The target was a DUF6036 domain-containing protein from Aquificaceae: MIDLLRQFVVETGKPLDIILVGAMALPFYHVKLRFTQDLDAEIKQGDIEELYSYLKAKGLESDLSENISGWSIISMPSGYRERSRVVYKDQLLTIRVLSPEDYIIMKLRRGTAQDIEDAIEVAIAQKVKKEDLEVLFEKVLKESIKDTALFNFRRIYQVFTEELGRKVYNQNRPMP

The starting design was a 67-residue minibinder: DIDDDVRRAIREYLRRTGFVDEDDLEDLVEDIYRRFRNRNPNPDRILHRLRKFLRYYVRDHRFLRRQ

A model of the two together, with the target as the first chain:
Amino acid sequence: MIDLLRQFVVETGKPLDIILVGAMALPFYHVKLRFTQDLDAEIKQGDIEELYSYLKAKGLESDLSENISGWSIISMPSGYRERSRVVYKDQLLTIRVLSPEDYIIMKLRRGTAQDIEDAIEVAIAQKVKKEDLEVLFEKVLKESIKDTALFNFRRIYQVFTEELGRKVYNQNRPMP
Amino acid sequence: DIDDDVRRAIREYLRRTGFVDEDDLEDLVEDIYRRFRNRNPNPDRILHRLRKFLRYYVRDHRFLRRQ
Repeated sequence: MIDLLRQFVVETGKPLDIILVGAMALPFYHVKLRFTQDLDAEIKQGDIEELYSYLKAKGLESDLSENISGWSIISMPSGYRERSRVVYKDQLLTIRVLSPEDYIIMKLRRGTAQDIEDAIEVAIAQKVKKEDLEVLFEKVLKESIKDTALFNFRRIYQVFTEELGRKVYNQNRPMP
Repeated sequence: DIDDDVRRAIREYLRRTGFVDEDDLEDLVEDIYRRFRNRNPNPDRILHRLRKFLRYYVRDHRFLRRQ
């Protein structure tokens, strides 16, 4: 994936600065990449239409936006861009990922079974503290507009914390 | 008018997916429109951003389906 984006910036001669989200970000959290043909990103700098066409020509679907918070009624917690981490940088290409906590919130905004599983794997691999997640979760509740989606988001967060607790407990159990 | 285009695209999505019946359609179109524009105030490429929003919305509000 890094080499693919490096090729893009070499061919176009134009800078690209992105926050990589979705499944393709998982290796940067030390989580095993599951099969995906999607590249999803927030574009901080770069031509979205050119990048979309390039990725499509390489057999990848993509969701690209200047504002991933706007993908949902449930906002990203404010400051998520500033908390992002650079994971690759050269003269024309900057690749960032969300902080582990923001990534988890991003996955729980949609909250499919796969999203919850991805969030759990990141939480374990990155040793994310529940207290740090709770701060961001409460921030999302305060910053989002009032909508019934917030009820579902709370339920998804509860499912996540329960499943995370169970998985951590099982990992620490001795084999019979 | 870009805002009428957004409303039209929302309407067509809801009809195509059968998310709600026709009796609820126009109220829901307007509700989705207001929420979408609140989250996406910049009109540049706004229809491009709408697809992702609608997919999240339908998922977040699946309890409204089949009323």

The site centered on target residues S69 to S75, where W71 and I73 offered a hydrophobic surface. Around them lay the target's acidic D40, D63 and E66, its basic R109 and R110, and the loop and helix from I145 onward. The binder approached with R35 and R39 from helix 2, N40 from the following loop, and a face of helix 3 that included K52, F53, Y56 and Y57. All the structures, and every verdict on how a substitution affected binding, came from calculation rather than measurement. Each trial was compared with the template, meaning the best design up to that point.

Trial 1 made D44G in the binder loop before helix 3, where the aspartate had no lasting contact with the target. Predicted affinity fell. The variant could not be placed reliably on the target, so no contacts explain the result.

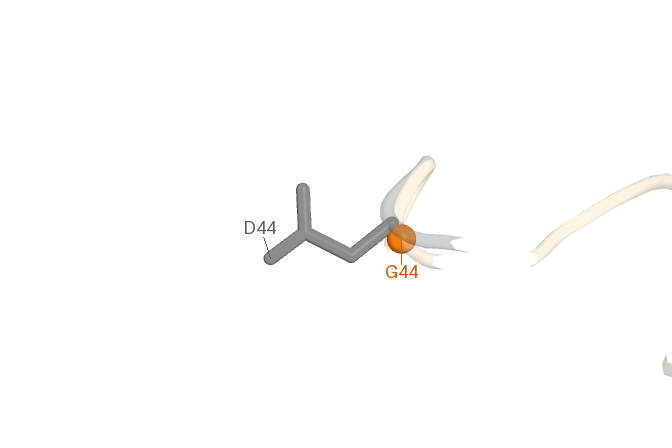
D44G is overlaid on the earlier pose, old side chain in gray and new in orange, with no target residue (otherwise blue) near enough to draw. In every panel, a dashed line is a polar contact in that particular model; the text counts only contacts that most of the models share.

Trial 2 made R59A in helix 3. The arginine had hydrogen-bonded to the backbone of target R110 and G111 and rested against R110 and T112. The calculation favored the substitution, and it entered the template. A59 still touched target R110, while binder D60 and F63 lost their contacts with target A149 and T148. Removing a positive charge beside a target arginine may have been worth more than the hydrogen bonds.

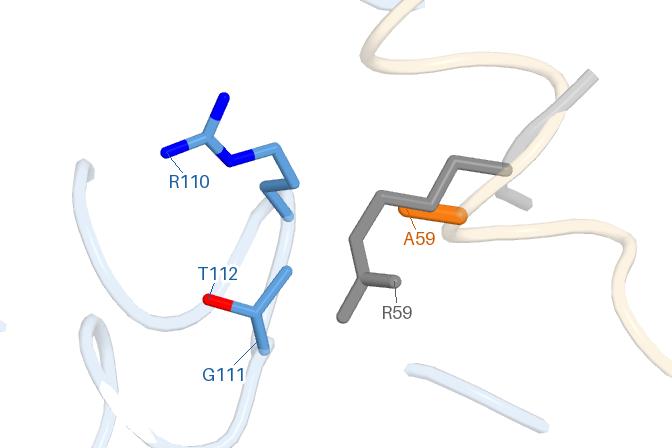
R59A is shown with target R110, G111 and T112.

In trial 3, F53Y added a hydroxyl to the helix 3 ring that lay against target W71, S72 and I73. This was predicted to be strongly deleterious. No dependable bound arrangement emerged, but the ring probably occupied a snug spot with neither room nor a partner for a hydroxyl.

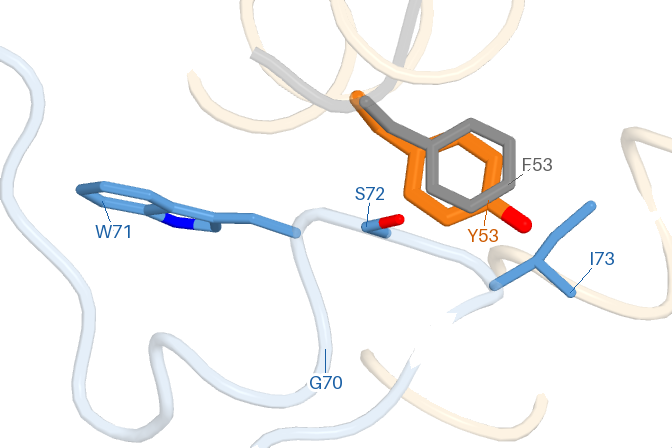
F53Y is shown against target G70, W71, S72 and I73.

Trial 4 made N38R in helix 2, where the asparagine only grazed target I145. The variant was expected to be a stronger binder and became the template. R38 now lay against I145, presumably because its long aliphatic stem could reach a hydrophobic side chain that asparagine hardly could. Binder F63 also regained its contact with target T148.

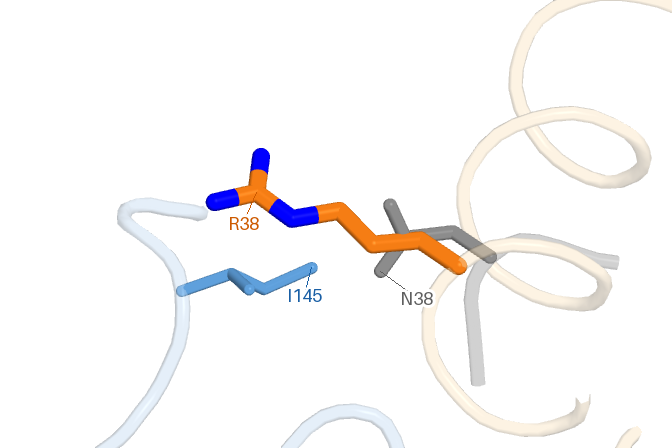
N38R is shown beside target I145.

Trial 5 replaced that phenylalanine, resting on target T148, through F63K. The calculation disfavored it. K63 found no stable partner, and the hydrogen bonds from binder D60 to target S72 and from binder H61 to target D147 disappeared. A positive charge may have been unwelcome by this target helix, which carried R155 alongside hydrophobic residues.

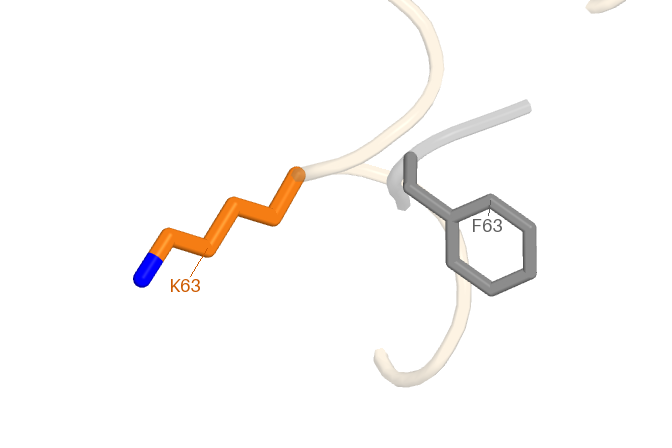
F63K is shown with the old binder overlaid on the new pose and no target residue within drawing range.

Trial 6 made N40S in the binder loop, where the asparagine sat against target G70 and hydrogen-bonded to its backbone. Predicted affinity fell sharply, and the complex could no longer be modelled with confidence. A glycine leaves its backbone accessible, but serine was probably too short to reach it as the amide had.

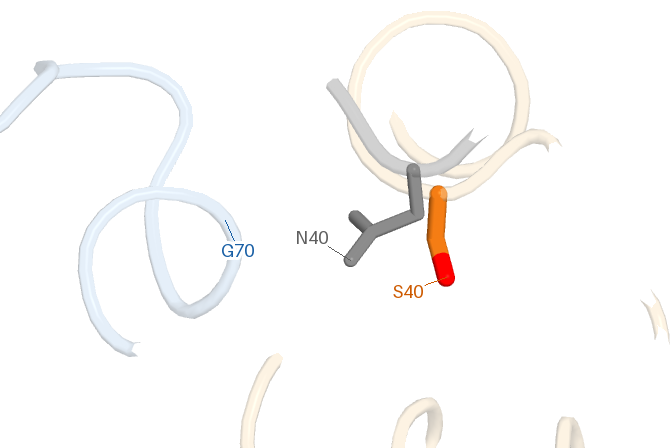
N40S is shown next to target G70.

Trial 7 made R49Q in helix 3, replacing an arginine that formed a salt bridge with target E66. The substitution was predicted to be beneficial and was carried forward. Q49 hydrogen-bonded to target S65 and W71 and to the backbone of N67. Elsewhere, binder R55 paired with target D63, and binder D44 came near the like charge of target E66. A neutral amide, able both to donate and to accept hydrogen bonds, apparently suited this polar niche better than a long cation.

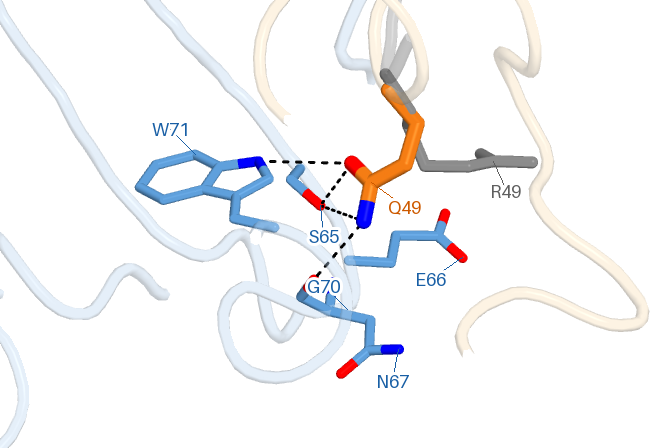
R49Q is shown among target S65, E66, N67, G70 and W71.

Trial 8 combined Q49R with K52R. Q49 had made the hydrogen bonds just described, while K52 formed salt bridges with target D40 and D63 and lay against W71, close to R110. The pair was expected to give a much weaker binder. R49 returned to target E66, and R52 kept the lysine's partners. Losing the glutamine's bonds likely contributed, though this trial alone could not apportion the cost.

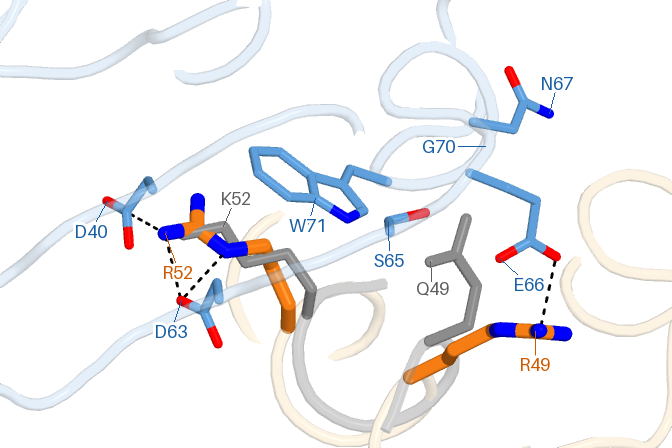
Q49R and K52R are shown with target D40, D63, S65, E66, N67 and W71.

Trial 9 made F53T, removing the ring that covered target S72 and I73. It was strongly disfavored by the calculation. T53 touched only target W71, and binder H61 lost its hydrogen bond to target D147. Taken with the tyrosine result, this suggested that the position needed both the bulk of phenylalanine and its wholly nonpolar edge.

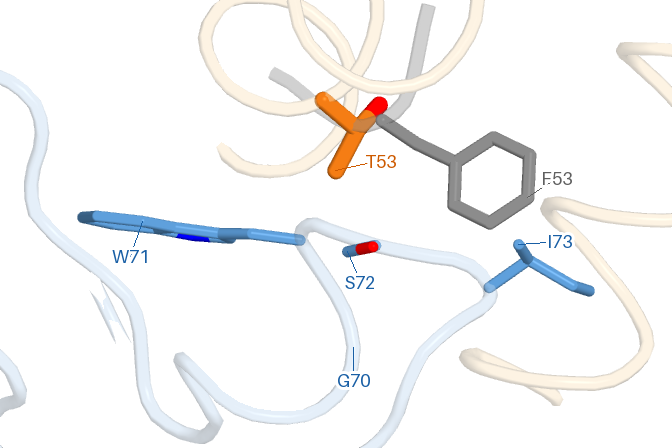
F53T is shown against target G70, W71, S72 and I73.

Trial 10 paired H61W with F63Y. In the template, H61 hydrogen-bonded to target D147 and touched A149, while F63 now leaned on target R155. The combination was predicted to be neutral and was not retained. Neither new ring held a steady contact, and binder D60 lost its own, although binder R39 gained a hydrogen bond to the backbone of target I73. The lost interactions were perhaps worth little, or were offset by that gain.

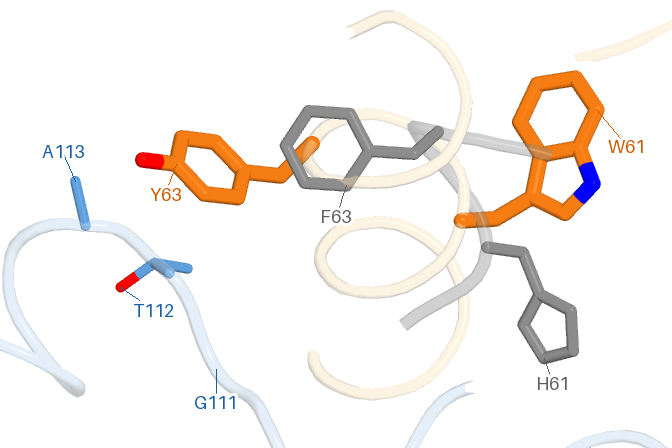
H61W and F63Y are shown with target G111, T112 and A113, the old binder overlaid on the new pose.

Trial 11 made Q49F and Y56W together. Q49 had bonded to target S65, N67 and W71, and Y56 had nestled among target W71, S72, R109 and R110. Predicted affinity dropped steeply, and no trustworthy placement was found. Phenylalanine cannot supply an amide's hydrogen bonds, and tryptophan may have crowded the tyrosine's space, but neither was tested alone.

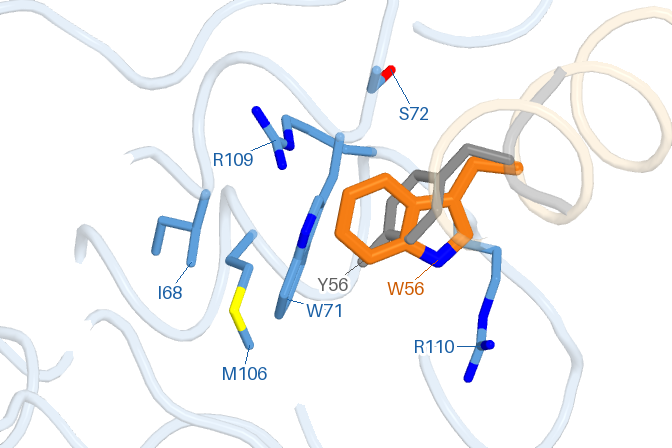
Y56W is overlaid on the earlier pose among target I68, W71, S72, M106, R109 and R110.

Trial 12 tested K52R by itself, at the lysine bridging target D40 and D63. The variant was expected to be a weaker binder. R52 made the same contacts, so these did not explain the difference, but binder R55 lost its salt bridge to target D63 and binder D60 its bond to target S72. The broader guanidinium may have disturbed its neighbors.

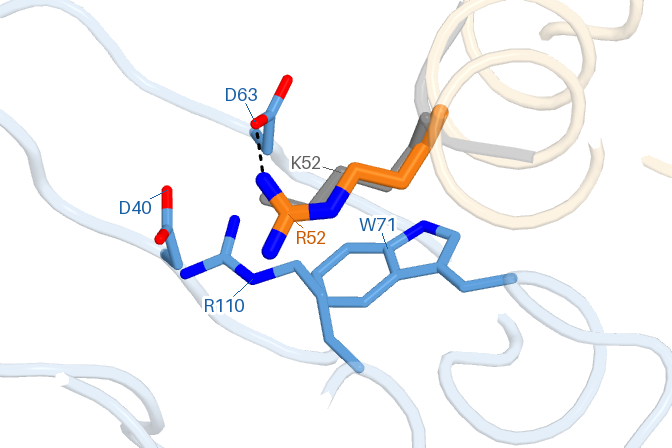
K52R is shown with target D40, D63, W71 and R110.

In trial 13, Q49D put an acid in place of the amide bonded to target S65, W71 and the N67 backbone. This was predicted to be highly deleterious. D49 kept the bonds to S65 and W71 but lost the one to N67. Aspartate is shorter and its carboxylate cannot donate a hydrogen bond, and its charge was probably costly near target E66.

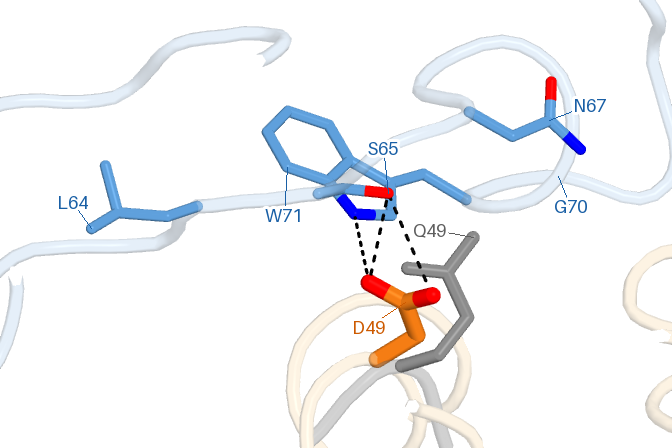
Q49D is shown among target L64, S65, N67, G70 and W71.

Trial 14 combined Q49D with F63P, changing the same glutamine along with the ring that rested on target R155. Predicted affinity fell far below the template's. D49 again missed target N67, while P63 touched target N152. The aspartate had been enough for a large loss by itself, so any penalty from proline in helix 3 could not be separated out.

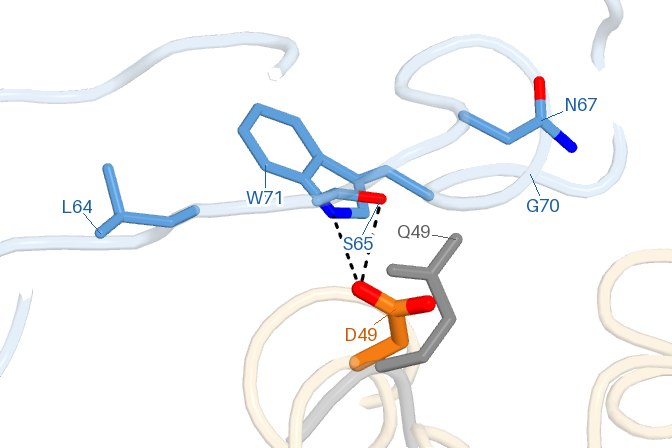
Q49D in the double variant is shown with target L64, S65, N67, G70 and W71.

Trial 15 brought together D44G and D60I. D44 now lay against the like-charged target E66, while D60 hydrogen-bonded to target S72 and touched A149. Predicted affinity rose, and both substitutions joined the template. G44 had no stable contact, but I60 settled among target I74, N152, F153 and I156, with a backbone hydrogen bond to N152. Binder F63 also reached target I156 and binder R45 bonded to the backbone of target L64, while binder H61 let go of target D147. Filling a hydrophobic patch is an attractive explanation, since D44G alone had been disfavored. That was on an earlier template, however, and here glycine may also have relieved repulsion from E66, so the credit belongs to the pair.

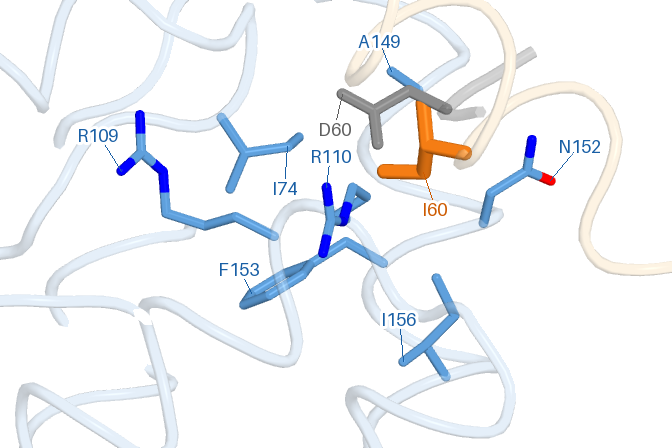
D60I is shown with target I74, A149, N152, F153 and I156.

Trial 16 made R66Y near the binder's C terminus, where the arginine hydrogen-bonded to the backbone of target G111. Predicted affinity was essentially unchanged, and the template kept R66. Y66 made no persistent contact, suggesting that this peripheral bond contributed little.

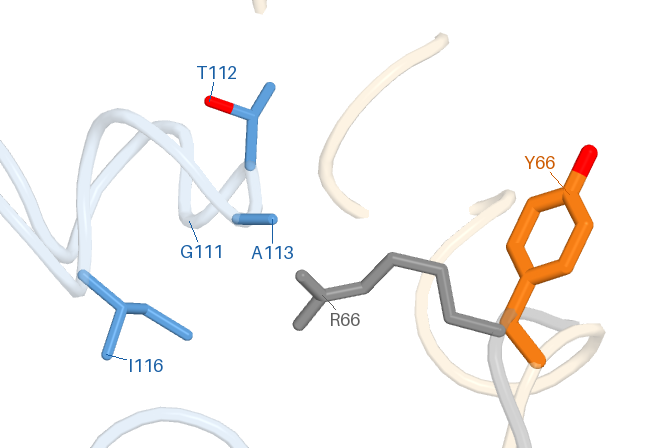
R66Y is shown near target G111, T112, A113 and I116.

The best design carried N38R, D44G, R49Q, R59A and D60I, had a confidently modelled interface, and was predicted to bind far better than the start: DIDDDVRRAIREYLRRTGFVDEDDLEDLVEDIYRRFRRRNPNPGRILHQLRKFLRYYVAIHRFLRRQ

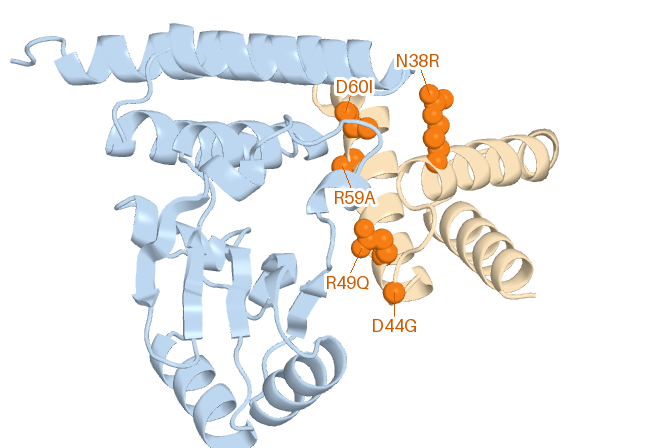
The final complex is shown with the target in pale blue, the binder in pale orange and the side chains that differ from the start as orange spheres.

Overall, the predictions favored an aromatic core over target W71, S72 and I73, with phenylalanine at binder position 53 flanked by Y56 and Y57. Around it they favored closely fitted polar side chains on the binder: asparagine at 40 for the target G70 backbone, glutamine at 49 for target S65, N67 and W71, and lysine at 52 for target D40 and D63. Binder R35 and R39 also carried the interface but, like Y57, were never varied. Toward the edges, the preferred binder had arginine at 38 to reach target I145, alanine at 59 beside target R110 and, in company with G44, isoleucine at 60 against target I74, F153 and I156. The calculation argued against a hydroxyl or a small side chain at 53, serine at 40, either charge at 49, arginine at 52 and lysine at 63. Even conservative substitutions were predicted to be costly at the center of the site, whereas aromatic replacements at 61, 63 and 66 were tolerated without gain.